Engineer: The target is thiamine diphosphokinase from Bacillota.

Target sequence: MKGLIISSGEIKDYKLLSKVVEENDYIVCADGGVNHLLKIDKLPNIVLGDLDSIGEKELKILKNENVEIRKFPKMKDETDTELCINYLLQEGYKDIRLMGVTGTRFDHTLANIYLLKRIYDLGARGKIIDANNRIFYTSDSISLKKKEGFFISIIPISKEGIIISLEGFLYPLKKDYIEFSSTRGISNKIVEECGDIKIHRGEALVIESKD

Starting minibinder: MKKITEMSNEEFEAEMRRHLFGVTEAELKAVIAAAVALPPSDRVKVVKAAIRKKLEESDGDDSYVPAPKDV

A model of the two together, with the target as the first chain:
């Protein structure tokens, strides 16, 4: 069962949004993130947040279509995106995609990327999707099918660095050490049908990116 | 932490269920049954074969498979 979170950040590719919406079983919007769906004439299953950034017209549409809306206080510890993650986990969704979480303020973008680790630590798997990027977190293994035009970057996030193997890549690695501050893992490429990424020690972001 | 080759059958099944999202329950049961019928040293090979089959069948943004450590 696949859950999709749409937050109020930047969405540049509405064709991609429409495709990803169709590929997921449950759609949760963080506050004004619902405005993205309404632009493509689609409805979420639920909207969570303080509801500040939803216009009166949009709110009327949601109520007329009987979309569930849960209002939360503005002053709380969690962001609206975090509330959506917690909701999906409580409902048993362990395969979670996030859109509308990048592209504005970098502090928001970076915080949202770190939520991938939180999802992983809670026994689920998260993936951030935007027009140019697919972002994953792992401390185990992940296999990727080759996608034309995409580069693969490995970014250590454990401060001790990572020990990693890459198989099926233009620049393979075999139990190599990459320190936290190194750019050694940036802009690799899958050259076989699939690329295998094995984290033997540490934690990393895995980013599929295109220009 | 514990390699899938070092797990009990019960531990291995639990670990497989944590990682192999997107496969059907029937597919997952078949992979687990095939792996536990063999020596634990063969588990990596069996799981890799299942991952490859899933990736071959995948399309679009489903073209990835999370896997247990060192698989």
């Amino acid at each position: 069962m696949k859950g999709l979170i749409i937050s109020s950040g930047e969405i540049k590719d509405y064709k991609l949004l429409s495709k990803v919406v169709e590929e997921n079983d449950y759609i949760v919007c963080a506050d004004g993130g619902v405005n993205h769906l309404l632009k493509i004439d689609k409805l979420p299953n639920i909207v969570l947040g303080d509801l500040d950034s939803i216009g009166e017209k949009e709110l009327k549409i949601l109520k007329n279509e009987n979309v569930e809306i849960r209002k939360f206080p503005k002053m709380k510890d969690e962001t609206d995106t975090e509330l959506c993650i917690n909701y999906l986990l409580q409902e048993g969704y362990k395969d979670i995609r996030l859109m509308g979480v990048t592209g504005t303020r970098f502090d928001h973008t970076l915080a949202n990327i770190y939520l991938l680790k939180r999802i992983y630590d809670l026994g689920a798997r998260g993936k951030i999707i935007d027009a140019n990027n697919r972002i994953f977190y792992t401390s185990d293994s992940i296999s990727l099918k080759k996608k034309e035009g995409f580069f693969i970057s490995i970014i250590p996030i454990s401060k001790e660095g990572i020990i990693i193997s890459l198989e099926g890549f233009l620049y393979p690695l075999k139990k190599d050490y990459i320190e936290f501050s190194s750019t050694r893992g940036i802009s690799n490429k899958i050259v076989e049908e699939c690329g295998d990424i094995k984290i033997h020690r540490g934690e990393a972001l895995v980013i599929e990116s295109k220009d | 932490m514990k390699k899938i080759t070092e797990m009990s059958n019960e531990e291995f099944e639990a670990e497989m269920r944590r990682h192999l999202f997107g496969v059907t329950e029937a597919e997952l049961k078949a992979v687990i049954a095939a792996a536990v019928a063999l020596p634990p040293s063969d588990r990596v090979k069996v799981v890799k074969a299942a991952i490859r089959k899933k990736l071959e069948e995948s399309d679009g943004d489903d073209s990835y498979v999370p896997a247990p450590k060192d698989v």

Analyst: Every structure and binding outcome here is computed, not measured.

Engineer: In the binder's third helix, E56 sits near the like-charged target E193. Is E56R worth pursuing for binding?

Analyst: No, it is predicted to bind worse. Reversing the charge looks sensible, but the variant cannot be placed reliably on the target, so contacts offer no explanation.

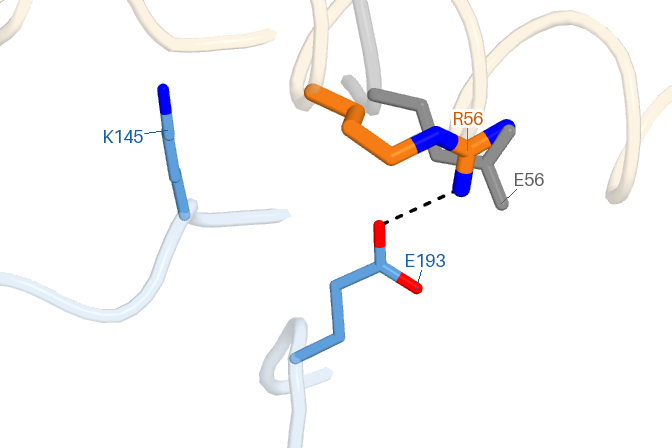
E56R beside target K145 and E193, with the old side chain gray, the new one orange and target residues blue. Dashes in these pictures mark polar contacts in a single prediction; the description keeps to bonds found in a majority of the models.

Engineer: Binder loop residue F21 rests against target K94 and R125. Is F21D a poorer binder than the starting design?

Analyst: Yes, far poorer in the prediction, with no dependable binding position. Aspartate may be too short to cover the hydrocarbon stems of those basic residues.

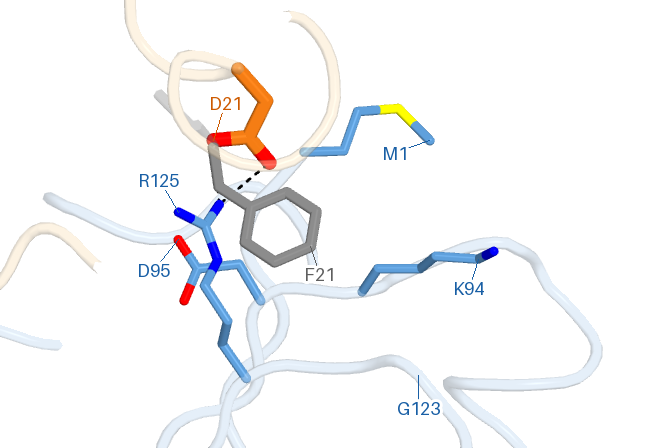
F21D near target K94, D95 and R125.

Engineer: Binder loop residue S63 lies against target K145, their backbones hydrogen-bonded. Judge F21V+S63Y, which also revisits that phenylalanine: does binding drop?

Analyst: Yes, predicted binding drops. V21 keeps only target R125, Y63 loses the backbone pairing, and binder Y64 loses its hydrogen bond to target R97. Either substitution could be responsible.

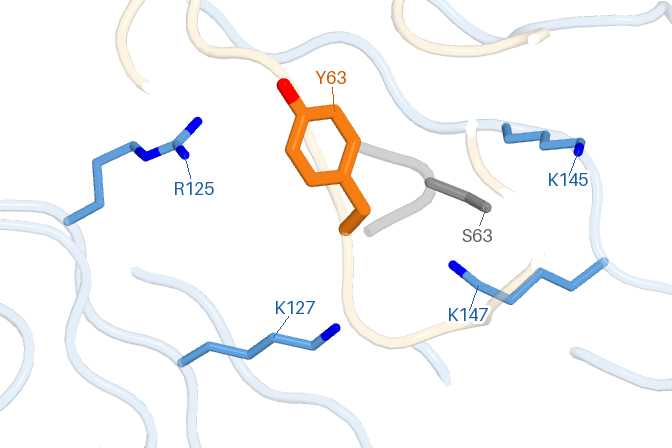
S63Y among target R125, K127, K145 and K147.

Engineer: In the binder's tail, K69 forms a salt bridge with target D140 and hydrogen bonds to the S139 and I199 backbones. Does K69R send binding up, down or flat?

Analyst: Up, by prediction, making this the working design. R69 keeps the S139 bond and D140 packing and adds a backbone hydrogen bond with target S141, though the salt bridge and I199 bond go. Binder H19 also gains a hydrogen bond to D140. The new bonds may outweigh the losses.

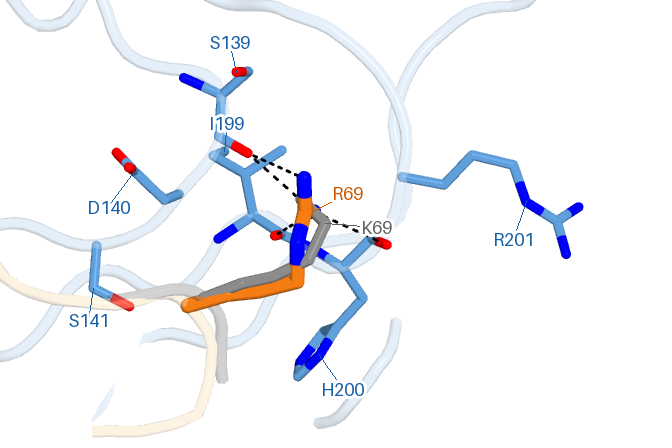
K69R near target S139, D140, S141 and I199.

Engineer: Binder loop residue S58 makes a backbone hydrogen bond with target K145. Would binding suffer with S58D?

Analyst: Yes, it is expected to suffer. That bond survives, but binder D61 loses contact with target I129 and K147. The added charge may unsettle an already acidic loop.

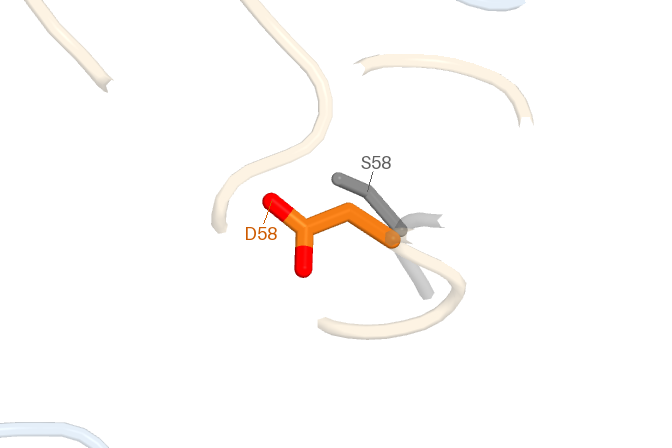
S58D, with no target residue close enough to draw.

Engineer: The binder's terminal V71 only grazes target S141 and K198. Is V71D worth pursuing?

Analyst: No, modelled binding is far worse, and the binder's placement becomes uncertain. Valine's sparse contacts do not explain so large a loss.

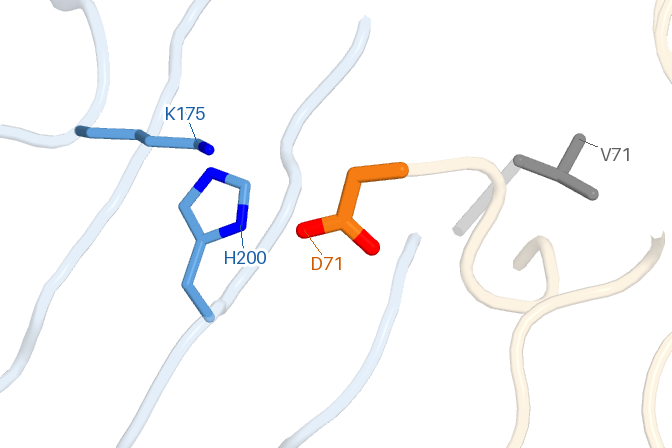
V71D overlaid on the earlier design's pose, near target K175 and H200.

Engineer: Binder R52, in helix three, touches target C194. Binder loop residue D61 forms salt bridges with target K127, R134 and K147, touches I129 and sits near acidic E23. Is R52W+D61E a poorer binder than the working design?

Analyst: Yes, it is computed to be far poorer. W52 hardly reaches target C194 and D196, while E61 keeps the K127 and R134 bridges but loses K147. This round alone cannot separate their effects.

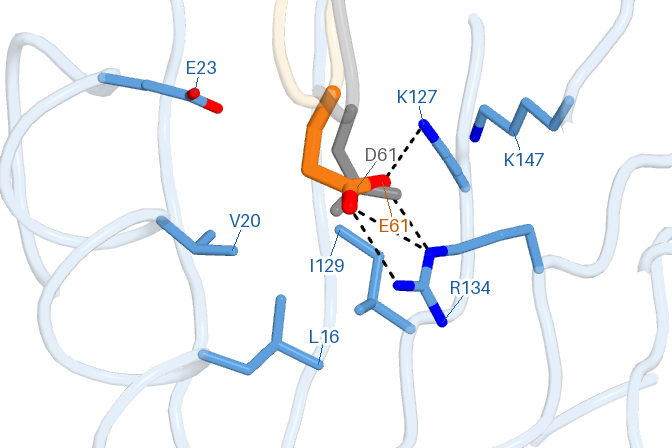
D61E from the paired substitution, near target E23, K127, R134 and K147.

Engineer: Judge D61E alone, replacing the aspartate in that same basic patch: does binding drop?

Analyst: No, predicted binding climbs, and D61E joins K69R in the working design. E61 keeps the salt bridges and reaches target L16, while binder K48 pairs with target E167. Glutamate's extra length probably fits better. This also implicates R52W in the previous loss, perhaps because a rigid ring cannot replace flexible arginine.

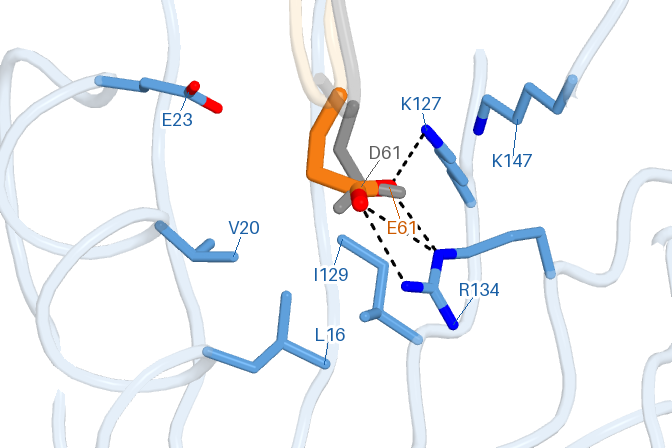
D61E alone, near target L16, K127, I129, R134 and K147.

Engineer: P68 in the binder's tail has a backbone hydrogen bond with target S141. Up, down or flat for P68Y?

Analyst: Sharply down, as modelled. Y68 only brushes target D140 and S141, and binder H19 loses its hydrogen bonds to the target. Proline's rigidity may hold the tail in place.

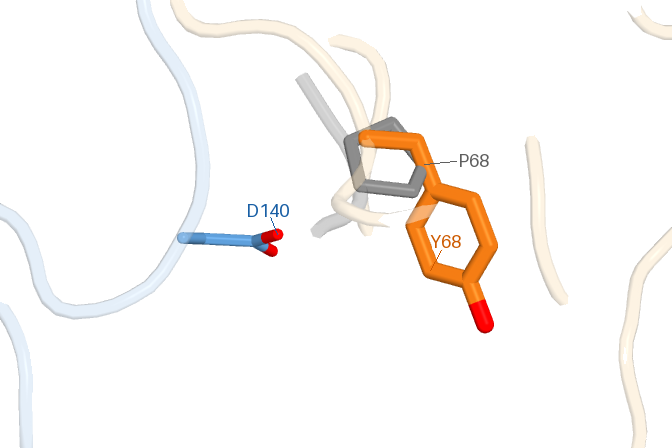
P68Y beside target D140.

Engineer: H19, in the binder's first helix, hydrogen-bonds to target R125 and D140. Would binding suffer with H19N?

Analyst: No, it is predicted to hold about steady, and the working design keeps histidine. N19 retains only the R125 bond, suggesting that the D140 hydrogen bond is dispensable.

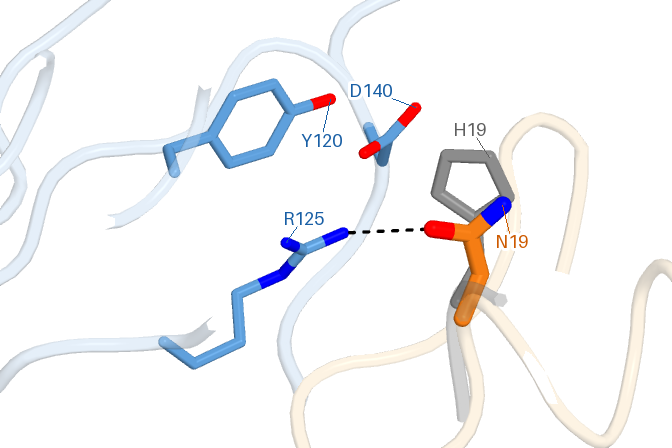
H19N near target Y120, R125 and D140.

Engineer: P66, in the binder's strand, leans on target R125. Is H19K+P66F, which also replaces that histidine, worth pursuing?

Analyst: Yes, it is predicted to bind better, and both substitutions carry forward. K19 trades histidine's hydrogen bonds for a salt bridge with target D140, which binder R69 now bridges too. F66 covers target R125, F136 and I142. Charge pairing and hydrophobic burial may both help, but neither is isolated here.

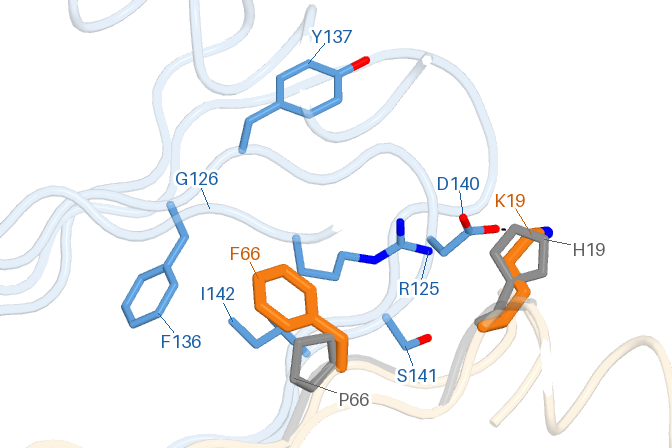
H19K+P66F near target R125, F136, D140 and I142.

Engineer: Binder L55, in helix three, nestles against target S143 and C194, with a backbone hydrogen bond to K145. Judge L55Q: does binding drop?

Analyst: Yes, computed binding drops. Q55 keeps those contacts and adds hydrogen bonds to S143, while binder E61 loses target I129. The new bonds may not repay the cost of stripping water from an amide.

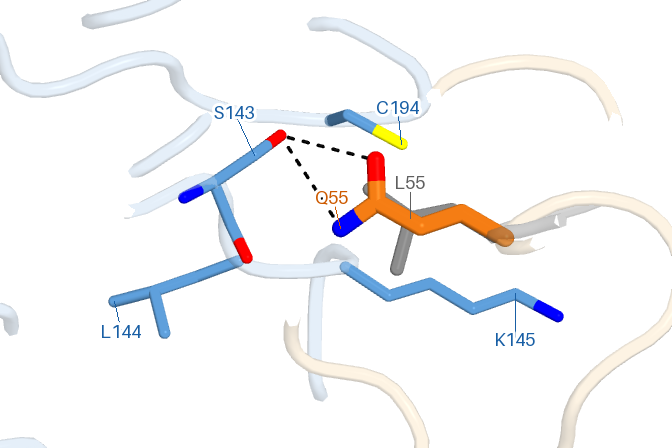
L55Q near target S143, K145 and C194.

Engineer: Binder K19 now pairs with target D140. Up, down or flat for K19F?

Analyst: Far down, in the prediction. F19 lies against target R125 and D140 without a salt bridge, and binder R18 comes near the like-charged R125. Histidine, asparagine and lysine are all tolerated, so this position probably needs polarity.

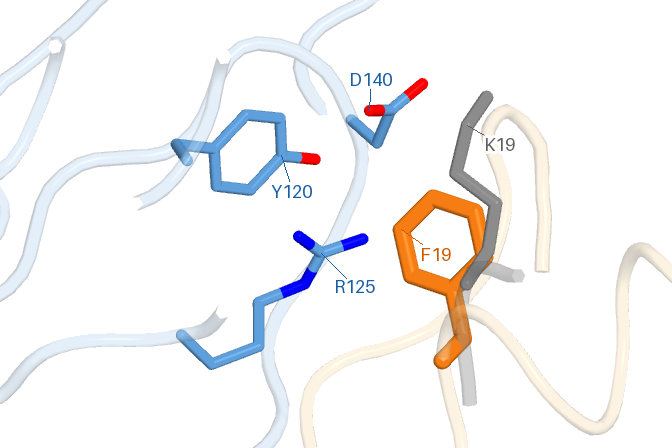
K19F near target Y120, R125 and D140.

Engineer: Binder F66 contacts target R125, F136 and I142. Would binding suffer with F66I?

Analyst: Yes, it is expected to weaken. I66 keeps R125 and I142 but misses F136, and binder R69 loses its bridge to target D140. An aromatic ring seems to span this patch better.

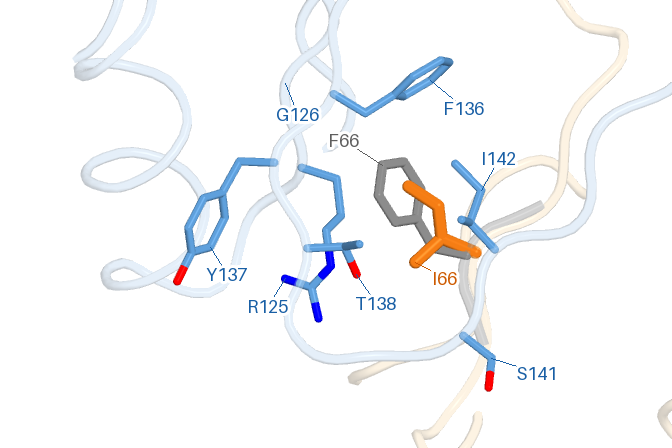
F66I near target R125, F136 and I142.

Engineer: Binder F21 still rests on target K94 and R125. Is F21R worth pursuing?

Analyst: Not for binding, which is predicted to be about unchanged, so F21 stays. R21 lies against target Y120, G123 and R125 and hydrogen-bonds to the Y120 and A124 backbones. Alongside the aspartate and valine results, this suggests that reach matters more than aromaticity here.

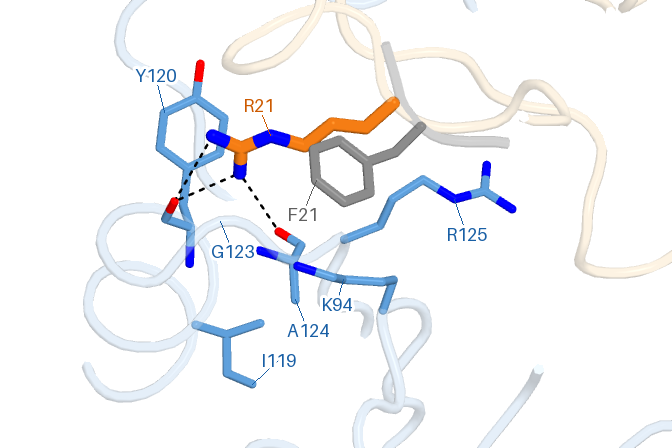
F21R near target K94, Y120, G123, A124 and R125.

Engineer: Which design is best overall?

Analyst: The one carrying H19K+D61E+P66F+K69R. It is predicted to bind far better than the start, with a confidently modelled interface.

Final sequence: MKKITEMSNEEFEAEMRRKLFGVTEAELKAVIAAAVALPPSDRVKVVKAAIRKKLEESDGEDSYVFAPRDV

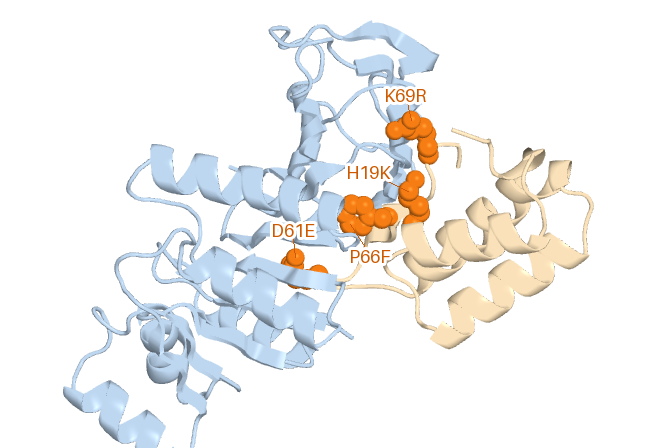
The final complex, with the target pale blue, the binder pale orange and substituted side chains as orange spheres.

Engineer: What does this target want from a binder?

Analyst: The predictions favor backbone pairing of binder residues 63, 65 and 67 with target K145, S143 and S141, with aromatic binder Y64 and F66 covering target F136. Around that core, they favor glutamate at binder position 61 for target K127 and R134, and lysine at 19 and arginine at 69 for target D140. Elsewhere on the binder, they prefer a large side chain at 21, leucine at 55 and proline at 68.

They disfavor aspartate at binder positions 21, 58 and 71, phenylalanine at 19, isoleucine at 66, arginine at 56 and probably tryptophan at 52. An added hydrogen bond or complementary charge does not by itself ensure better predicted binding.